# Substitutions in a minibinder against a DUF952 protein

The target is a DUF952 domain-containing protein from Alphaproteobacteria.

Target sequence: MVHDARVPLRPRRLAIHSALGGGVTGQDCVVIWDLCSVLIYKILTRAEWLAAQSSGQFTGSEIDRRDGYIHFSTAEQARETARLHFHGKADLVVLEVPTEGLGAAIVWEPSRGSQLFPHLYAPLAIEHVTAVHDAPLGADDVPVLNFLD

Starting binder sequence: QSLKNMSKRERKRLRILRLHIYMLGSALQRAFLKFKSLEDFEKSVAEIKEDHIKLVEREVPDEELKKLIFESFEIVIDQFIEEHKELVAARAAQ

Here is the predicted structure of the unmutated complex.
Amino acid sequence: MVHDARVPLRPRRLAIHSALGGGVTGQDCVVIWDLCSVLIYKILTRAEWLAAQSSGQFTGSEIDRRDGYIHFSTAEQARETARLHFHGKADLVVLEVPTEGLGAAIVWEPSRGSQLFPHLYAPLAIEHVTAVHDAPLGADDVPVLNFLD
Amino acid sequence: QSLKNMSKRERKRLRILRLHIYMLGSALQRAFLKFKSLEDFEKSVAEIKEDHIKLVEREVPDEELKKLIFESFEIVIDQFIEEHKELVAARAAQ
């Protein structure tokens, strides 16, 4: 019997329970290999976000359109991205997006250094954005991402 | 719900664990969609595992967290292979 290629091939979800502080045991260990709750972040201007809301989708900032995909950051990458590329830039927002629902369009690829960064090879429909955070400049003119704490 | 009572440090460690498991799983799924033979699939899975171990060694200084990530990798890979083995065999026969 040949399986229909259109059938989703994602494995069944399992959960990792209390791995870091609750004492993981063999009985308590549940593995989620498809962690649909992983969040990724896009720093952009408020103007870009307003335009995206008006059109229903965000098609990328100038660098995204140049590179052919929308650049995202993980929570661990976002502060360095802000410092390196958004120093001195006011009126920024940060889109919080779960990777669930983005499917195969989200690809983890090497970028600065040897880190893997999430790249979205499609426009971002605004309904995928689960939160929008302000990123005001701090005293050192670096955008502050306190929502990550 | 118990996660809401976690300290900031514990939440960050859990987030990093989830991220590395997710990236590994995403890479495995892409390899499954692209393989041309059973041998090609098995080689891709081994390479993905090695690449992600090296990534964790570079990026995660916390030795206790690193050990947990590696243990989780073994579980995820074993489960992925078991859950996909029939589909891999069927597609490889085409």

All structures and effects on binding described here are computed, and none has been measured.

## Round 1

Tyrosine in place of the binder's Leu19 is predicted to weaken binding greatly. The leucine, in helix 1, rests against target Thr74 and Trp108, whereas the tyrosine variant cannot be placed reliably on the target. The site probably lacks room for a larger, hydroxyl-bearing ring. The starting design is retained.

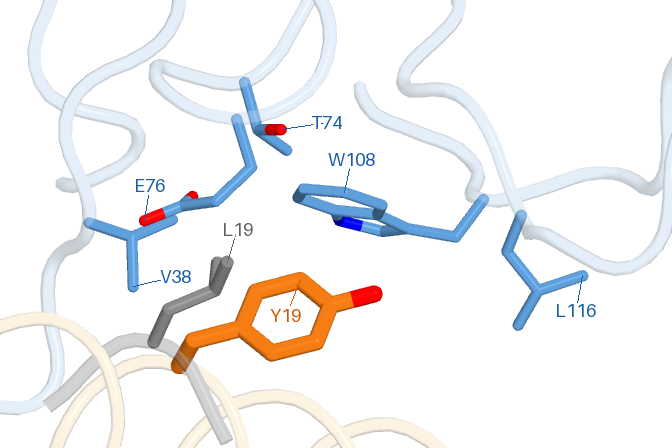
Tyrosine (orange) in place of Leu19 (gray), with target residues including Thr74 and Trp108 in blue. Here and below, any dashes link polar atoms that lie close in one sampled model; some don't hold up in repeat predictions, and the text doesn't count them.

## Round 2

With glutamate in place of Leu68, in helix 3, binding is predicted to strengthen. Leucine's contact with target Leu20 disappears, glutamate finds no stable partner, and the binder shifts, breaking the hydrogen bond from its Tyr22 to target Thr99. These losses do not explain the gain, although a charged side chain may suit a position facing water. Glu68 is carried forward.

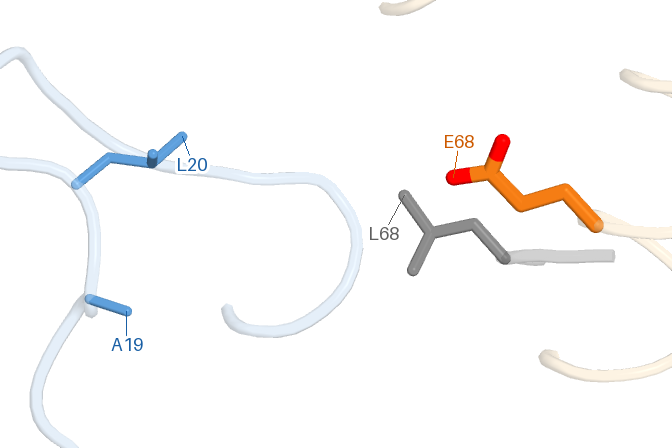
Glutamate in place of Leu68, with target Ala19 and Leu20.

## Round 3

Aspartate in place of both His52 (helix 2) and Glu83 (helix 3) is predicted to weaken binding severely. Beforehand, His52 only grazes target Leu116, and Glu83 target Leu9 and Pro11; afterwards, no dependable binding arrangement emerges. A carboxylate near the nonpolar Leu116 could be costly, but the two effects cannot be separated. Neither substitution is kept.

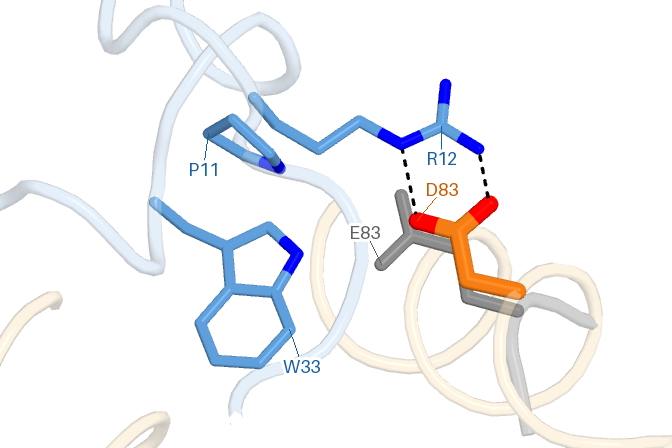
Aspartate in place of Glu83, with target Pro11, Arg12 and Trp33.

## Round 4

Leucine in place of Gln29, in helix 1, weakens predicted binding and is discarded. Glutamine lies against target Trp33, while leucine makes no lasting contact in the shifted complex. Making a side chain more hydrophobic does not guarantee that it will engage a nearby aromatic ring.

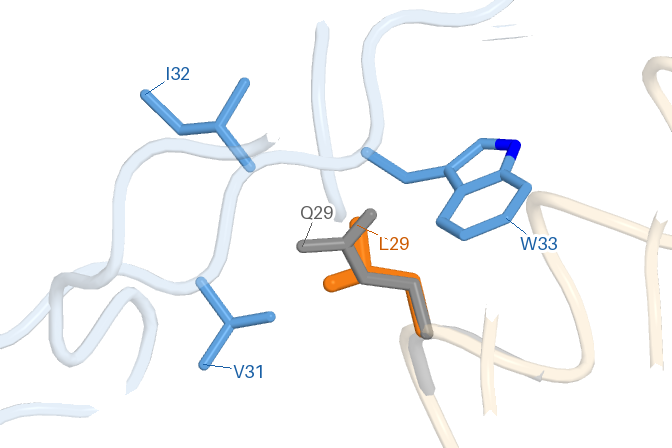
Leucine in place of Gln29, with target Val31, Ile32 and Trp33 and the old binder overlaid on the new pose.

## Round 5

Leucine in place of Ile16 and phenylalanine in place of Leu17, both in helix 1, are together predicted to strengthen binding. Position 16 stays against target Glu76, while position 17, previously without a regular partner, reaches target Gly26, Cys29 and Val30. As the binder moves, its Ile21 meets target Trp33 and Cys36, and its Tyr22 meets target Ser37. The broader packing plausibly helps, though neither substitution is tested alone. Both enter the best design so far.

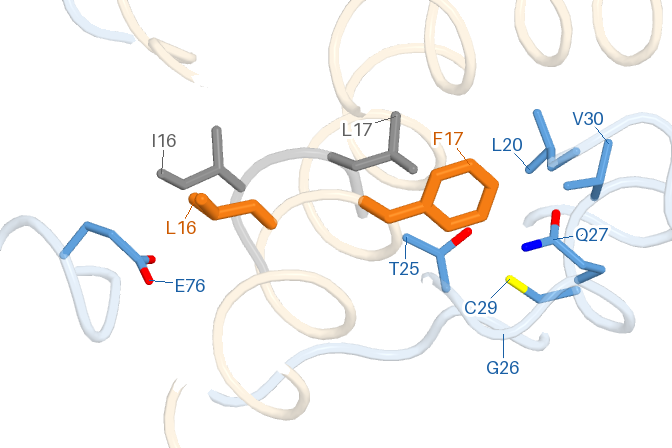
Leucine in place of Ile16 and phenylalanine in place of Leu17, with target Gly26, Cys29, Val30 and Glu76.

## Round 6

Helix 1 receives glutamine in place of Arg18 and serine in place of Gln29, and predicted binding weakens. Position 18 still touches target Cys36 but loses its hydrogen bond to the backbone of target Leu35. Position 29 trades faint contacts with target Leu9 and Trp33 for packing against Ile32. Helix 3 gains contacts while binder Phe17, Ile21 and Tyr22 lose some, apparently a poor exchange. The pair is dropped.

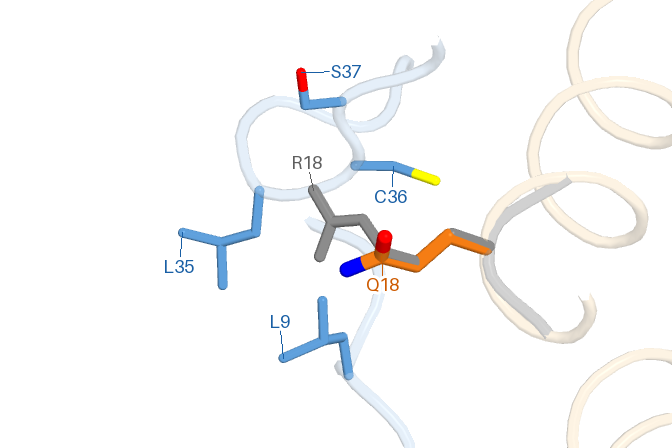
Glutamine in place of Arg18, with target Leu35, Cys36 and Ser37 and the old binder overlaid on the new pose.

## Round 7

Histidine in place of Phe73, in helix 3, is predicted to weaken binding. Neither side chain consistently touches the target, so the effect is probably indirect, perhaps through the binder's own packing. The binder repositions and gains some contacts, but its Ile21 leaves target Trp33 and Cys36, and its Arg18 loses the backbone hydrogen bond. Phe73 stays.

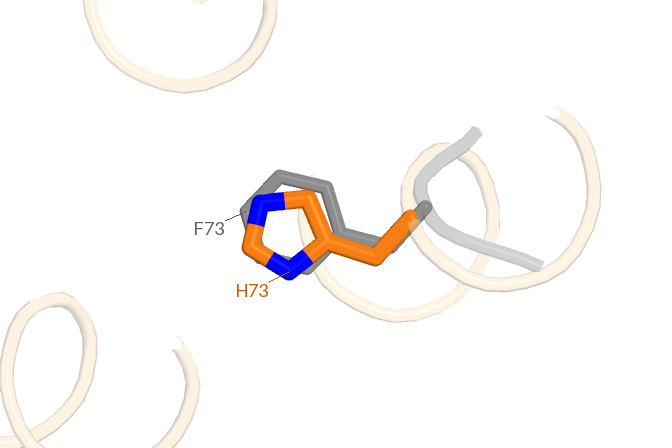
Histidine in place of Phe73, with no target residue near enough to draw.

## Round 8

Aspartate in place of Glu68 and lysine in place of Arg91 leave predicted binding about the same. Both helix 3 substitutions preserve charge at peripheral sites: position 68 remains unengaged, and position 91 loses only a glancing contact with target Met1. A shift removes some packing against target Val30 and Ser37 without evident cost. Neither is adopted.

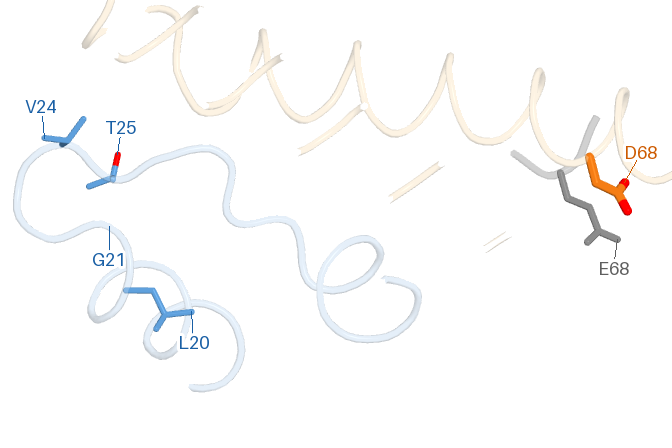
Aspartate in place of Glu68, with target Leu20, Gly21, Val24 and Thr25.

## Round 9

Histidine in place of Arg30, in helix 1, makes little difference to predicted binding. Arginine hydrogen-bonds to the backbone of target Ala104 and leans on Val107; histidine leans on target Ala104 and bonds to the backbone of Ile106. One arrangement seems to compensate for the other, and Arg30 is retained.

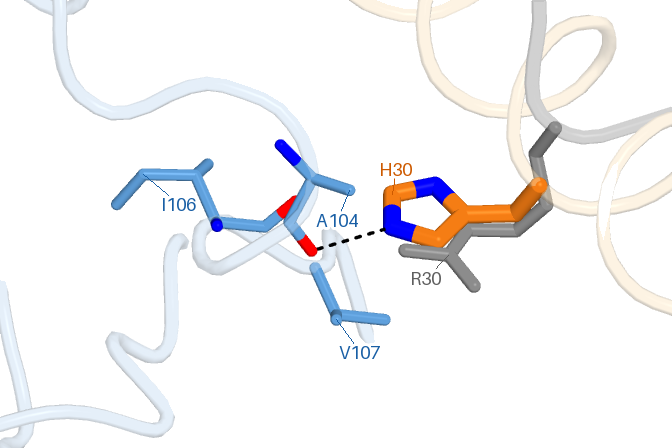
Histidine in place of Arg30, with target Ala104, Ile106 and Val107.

## Round 10

With lysine in place of Arg18, predicted binding is essentially unchanged. Lysine preserves the positive charge and the contact with target Cys36, though not the hydrogen bond to target Leu35, and binder Ile21 slips off Cys36. That bond therefore appears dispensable, and its loss alone is unlikely to explain rounds 6 and 7. Arg18 remains.

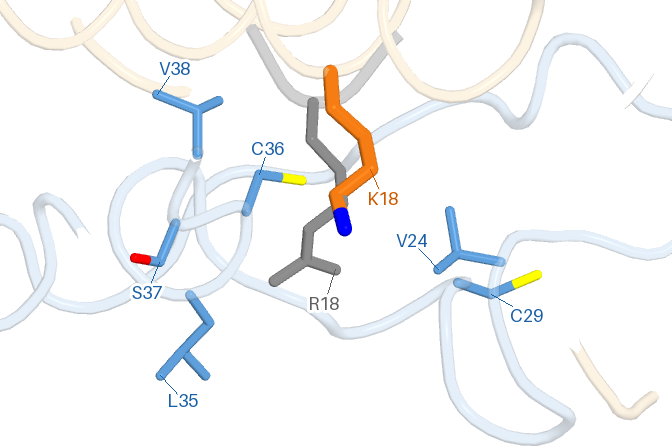
Lysine in place of Arg18, with target Leu35, Cys36 and Ser37.

## Round 11

Leucine in place of Glu68, a return to the starting residue, is predicted to weaken binding. Leucine reaches target Ala19, but in the altered pose binder Phe17 leaves target Val30, and binder Arg18 leaves target Leu35 and Cys36. Together with round 2, this suggests that a hydrophobic residue here encourages a less favorable arrangement. Glu68 is kept.

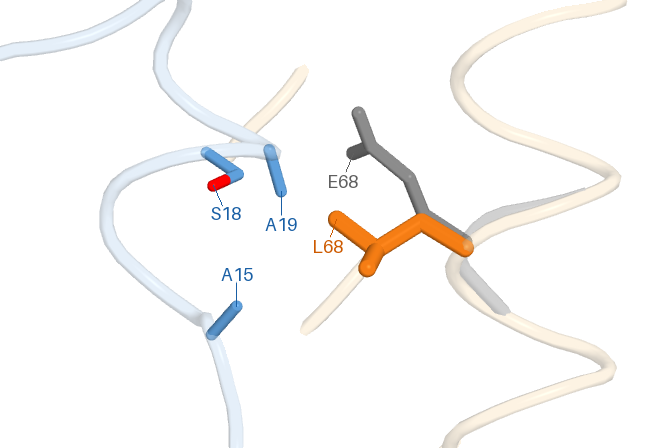
Leucine in place of Glu68, with target Ala15, Ser18 and Ala19 and the old binder overlaid on the new pose.

## Round 12

Tryptophan in place of both Arg30 and Gln79 weakens predicted binding. Binder Trp30 lies against target Ala104 and Val107 without arginine's hydrogen bond, and position 79, in helix 3, gives up target Arg13. Binder Phe17, Arg18 and Ile21 also lose contacts. Either bulky ring could be displacing the binder, and both are rejected.

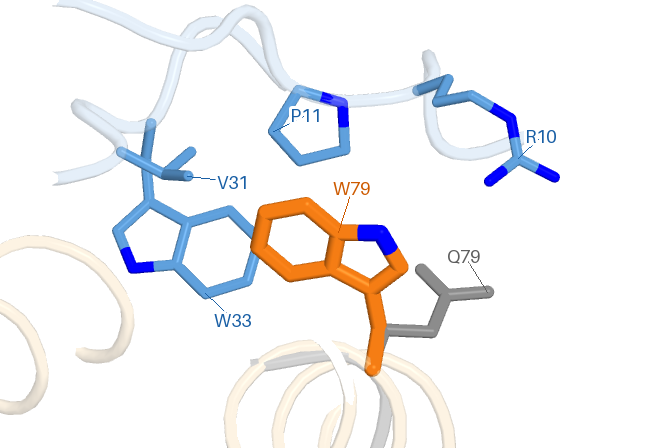
Tryptophan in place of Gln79, with target Arg10, Pro11, Val31 and Trp33 and the old binder overlaid on the new pose.

## Round 13

Histidine in place of Tyr22, in helix 1, is predicted to strengthen binding. The smaller ring gives up tyrosine's packing against target Trp33, Asp34, Cys36 and Ser37 but keeps Val38, Thr99 and Trp108. It also hydrogen-bonds to target Trp108 and the Cys36 backbone, and its ability to both donate and accept such bonds may explain the gain. The binder shifts away from target Val30, bringing its Arg15 against target Glu76 and its Phe80 against target Trp33. This becomes the best design so far.

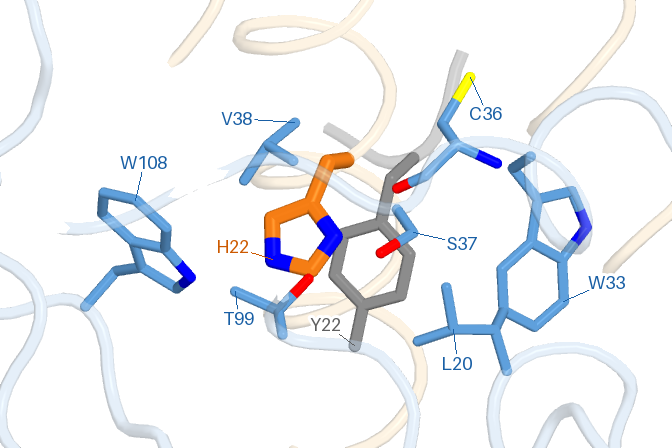
Histidine in place of Tyr22, with target Cys36, Val38, Thr99 and Trp108.

## Round 14

Tyrosine in place of Lys8, early in helix 1, has no appreciable effect on predicted binding. The ring settles against target Asp149, which lysine only brushes. Packing against this last residue of the target chain seems to offer little, and Lys8 stays.

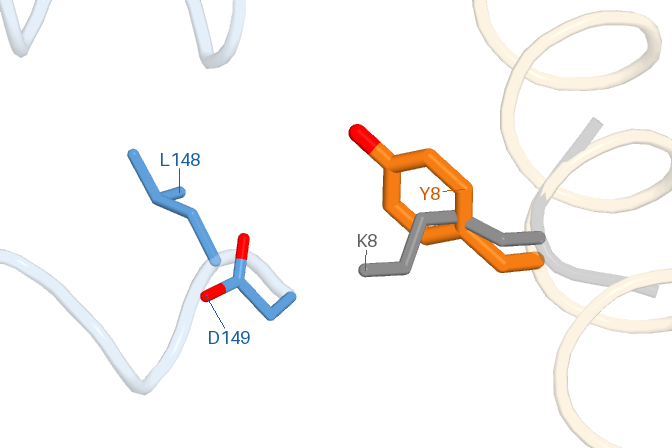
Tyrosine in place of Lys8, with target Leu148 and Asp149 and the old binder overlaid on the new pose.

## Round 15

Lysine in place of Arg15, in helix 1, is predicted to weaken binding sharply. Arginine lies along target Ala75 and Glu76 and forms a salt bridge with the latter. In the shifted complex, lysine merely skims target Glu76 and Leu148. Charge alone appears insufficient, and the site probably needs arginine's reach and broad guanidinium group. Arg15 is retained.

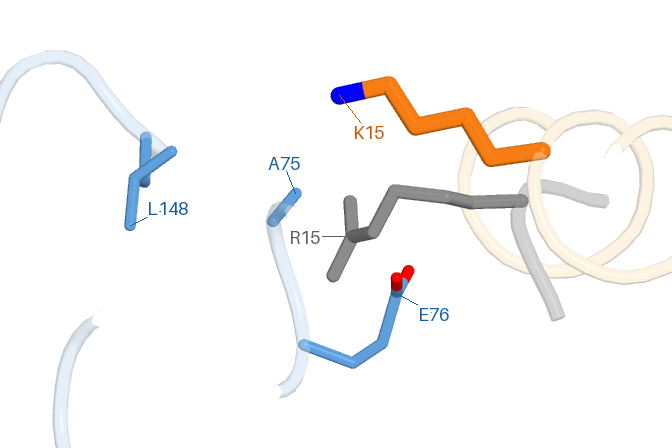
Lysine in place of Arg15, with target Ala75, Glu76 and Leu148.

## Round 16

With histidine in place of Glu82, in helix 3, predicted binding holds roughly level. Although the pose changes, neither residue has a persistent target partner, which may account for the tolerance. The substitution is not carried forward.

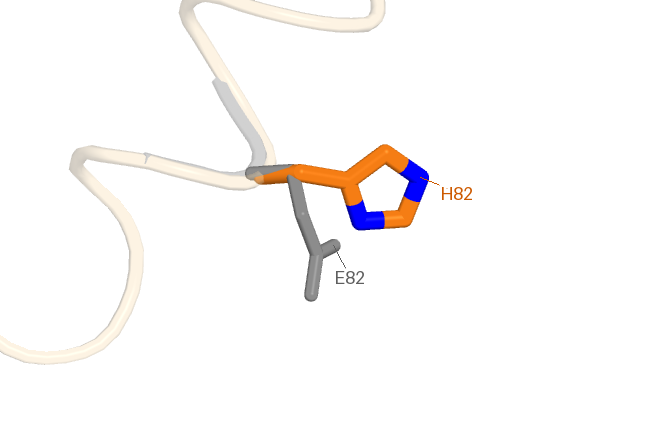
Histidine in place of Glu82, with the old binder overlaid on the new pose and no target residue near enough to draw.

## Round 17

Tyrosine in place of Leu19, combined with tryptophan in place of His22, is predicted to weaken binding greatly. Leucine and histidine both adjoin target Trp108, and with both enlarged no credible complex is found. Crowding is a likely cause, but Tyr19 alone has a similar effect in round 1, so the tryptophan's share is unknown. Both are discarded.

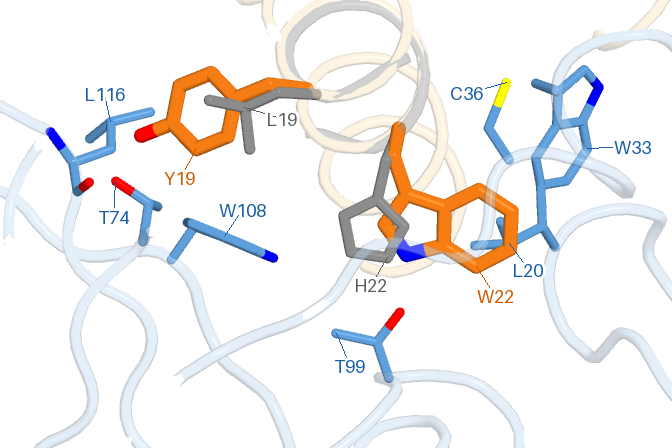
Tyrosine in place of Leu19 and tryptophan in place of His22, overlaid on the earlier pose, with target Cys36, Thr74, Thr99 and Trp108.

## Round 18

Proline in place of Phe80, in helix 3, leaves predicted binding much as it was. Proline keeps the contact with target Trp33 and adds Ile32. Binder Leu28 and Gln29 gain contacts nearby, while binder Arg15 loses packing against target Glu76. These changes may offset one another, despite proline's tendency to disrupt helices. Phe80 is kept.

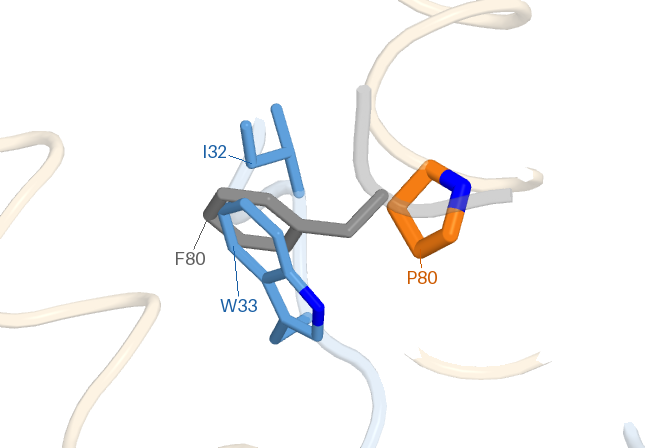
Proline in place of Phe80, with target Ile32 and Trp33 and the old binder overlaid on the new pose.

## What the target asks of a binder

The best design overall comes from round 13. It carries Leu16, Phe17, His22 and Glu68, has a confidently modelled interface, and is predicted to bind far more strongly than the starting design.

Final binder sequence: QSLKNMSKRERKRLRLFRLHIHMLGSALQRAFLKFKSLEDFEKSVAEIKEDHIKLVEREVPDEELKKEIFESFEIVIDQFIEEHKELVAARAAQ

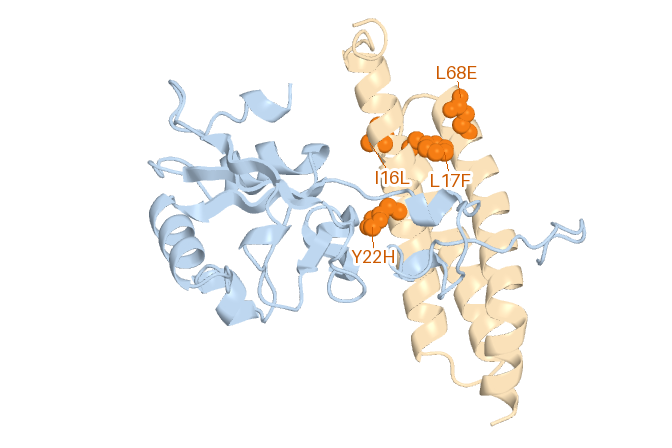
The final complex, with the target pale blue, the binder pale orange and side chains that differ from the start as orange spheres.

The predictions favor an interface built on helix 1: arginine at position 15 to pair with target Glu76, leucine at 19 against target Thr74 and Trp108, and histidine at 22 to hydrogen-bond with target Trp108 and the Cys36 backbone. Leu16 and Phe17 are favored as a pair, although Phe17 is not among the final interface contacts. Position 18 accepts arginine or lysine, and position 30 arginine or histidine.

Around this core, binder Met23 and Leu55 cover target Leu116, binder Arg58 bonds to the backbone of target Ser114, and binder Val76, Phe80 and His84 gather around target Trp33. Of these, only position 80 is varied, so their preferences remain largely unknown. Away from the interface, the predictions favor an acidic residue at 68 and phenylalanine over histidine at 73.

They disfavor lysine at 15, tyrosine at 19 and leucine at 29 or 68, as well as three paired changes: aspartates at 52 and 83, glutamine at 18 with serine at 29, and tryptophans at 30 and 79. Overall, predicted binding appears to depend more on fit and well-placed polar groups than on added bulk or hydrophobicity.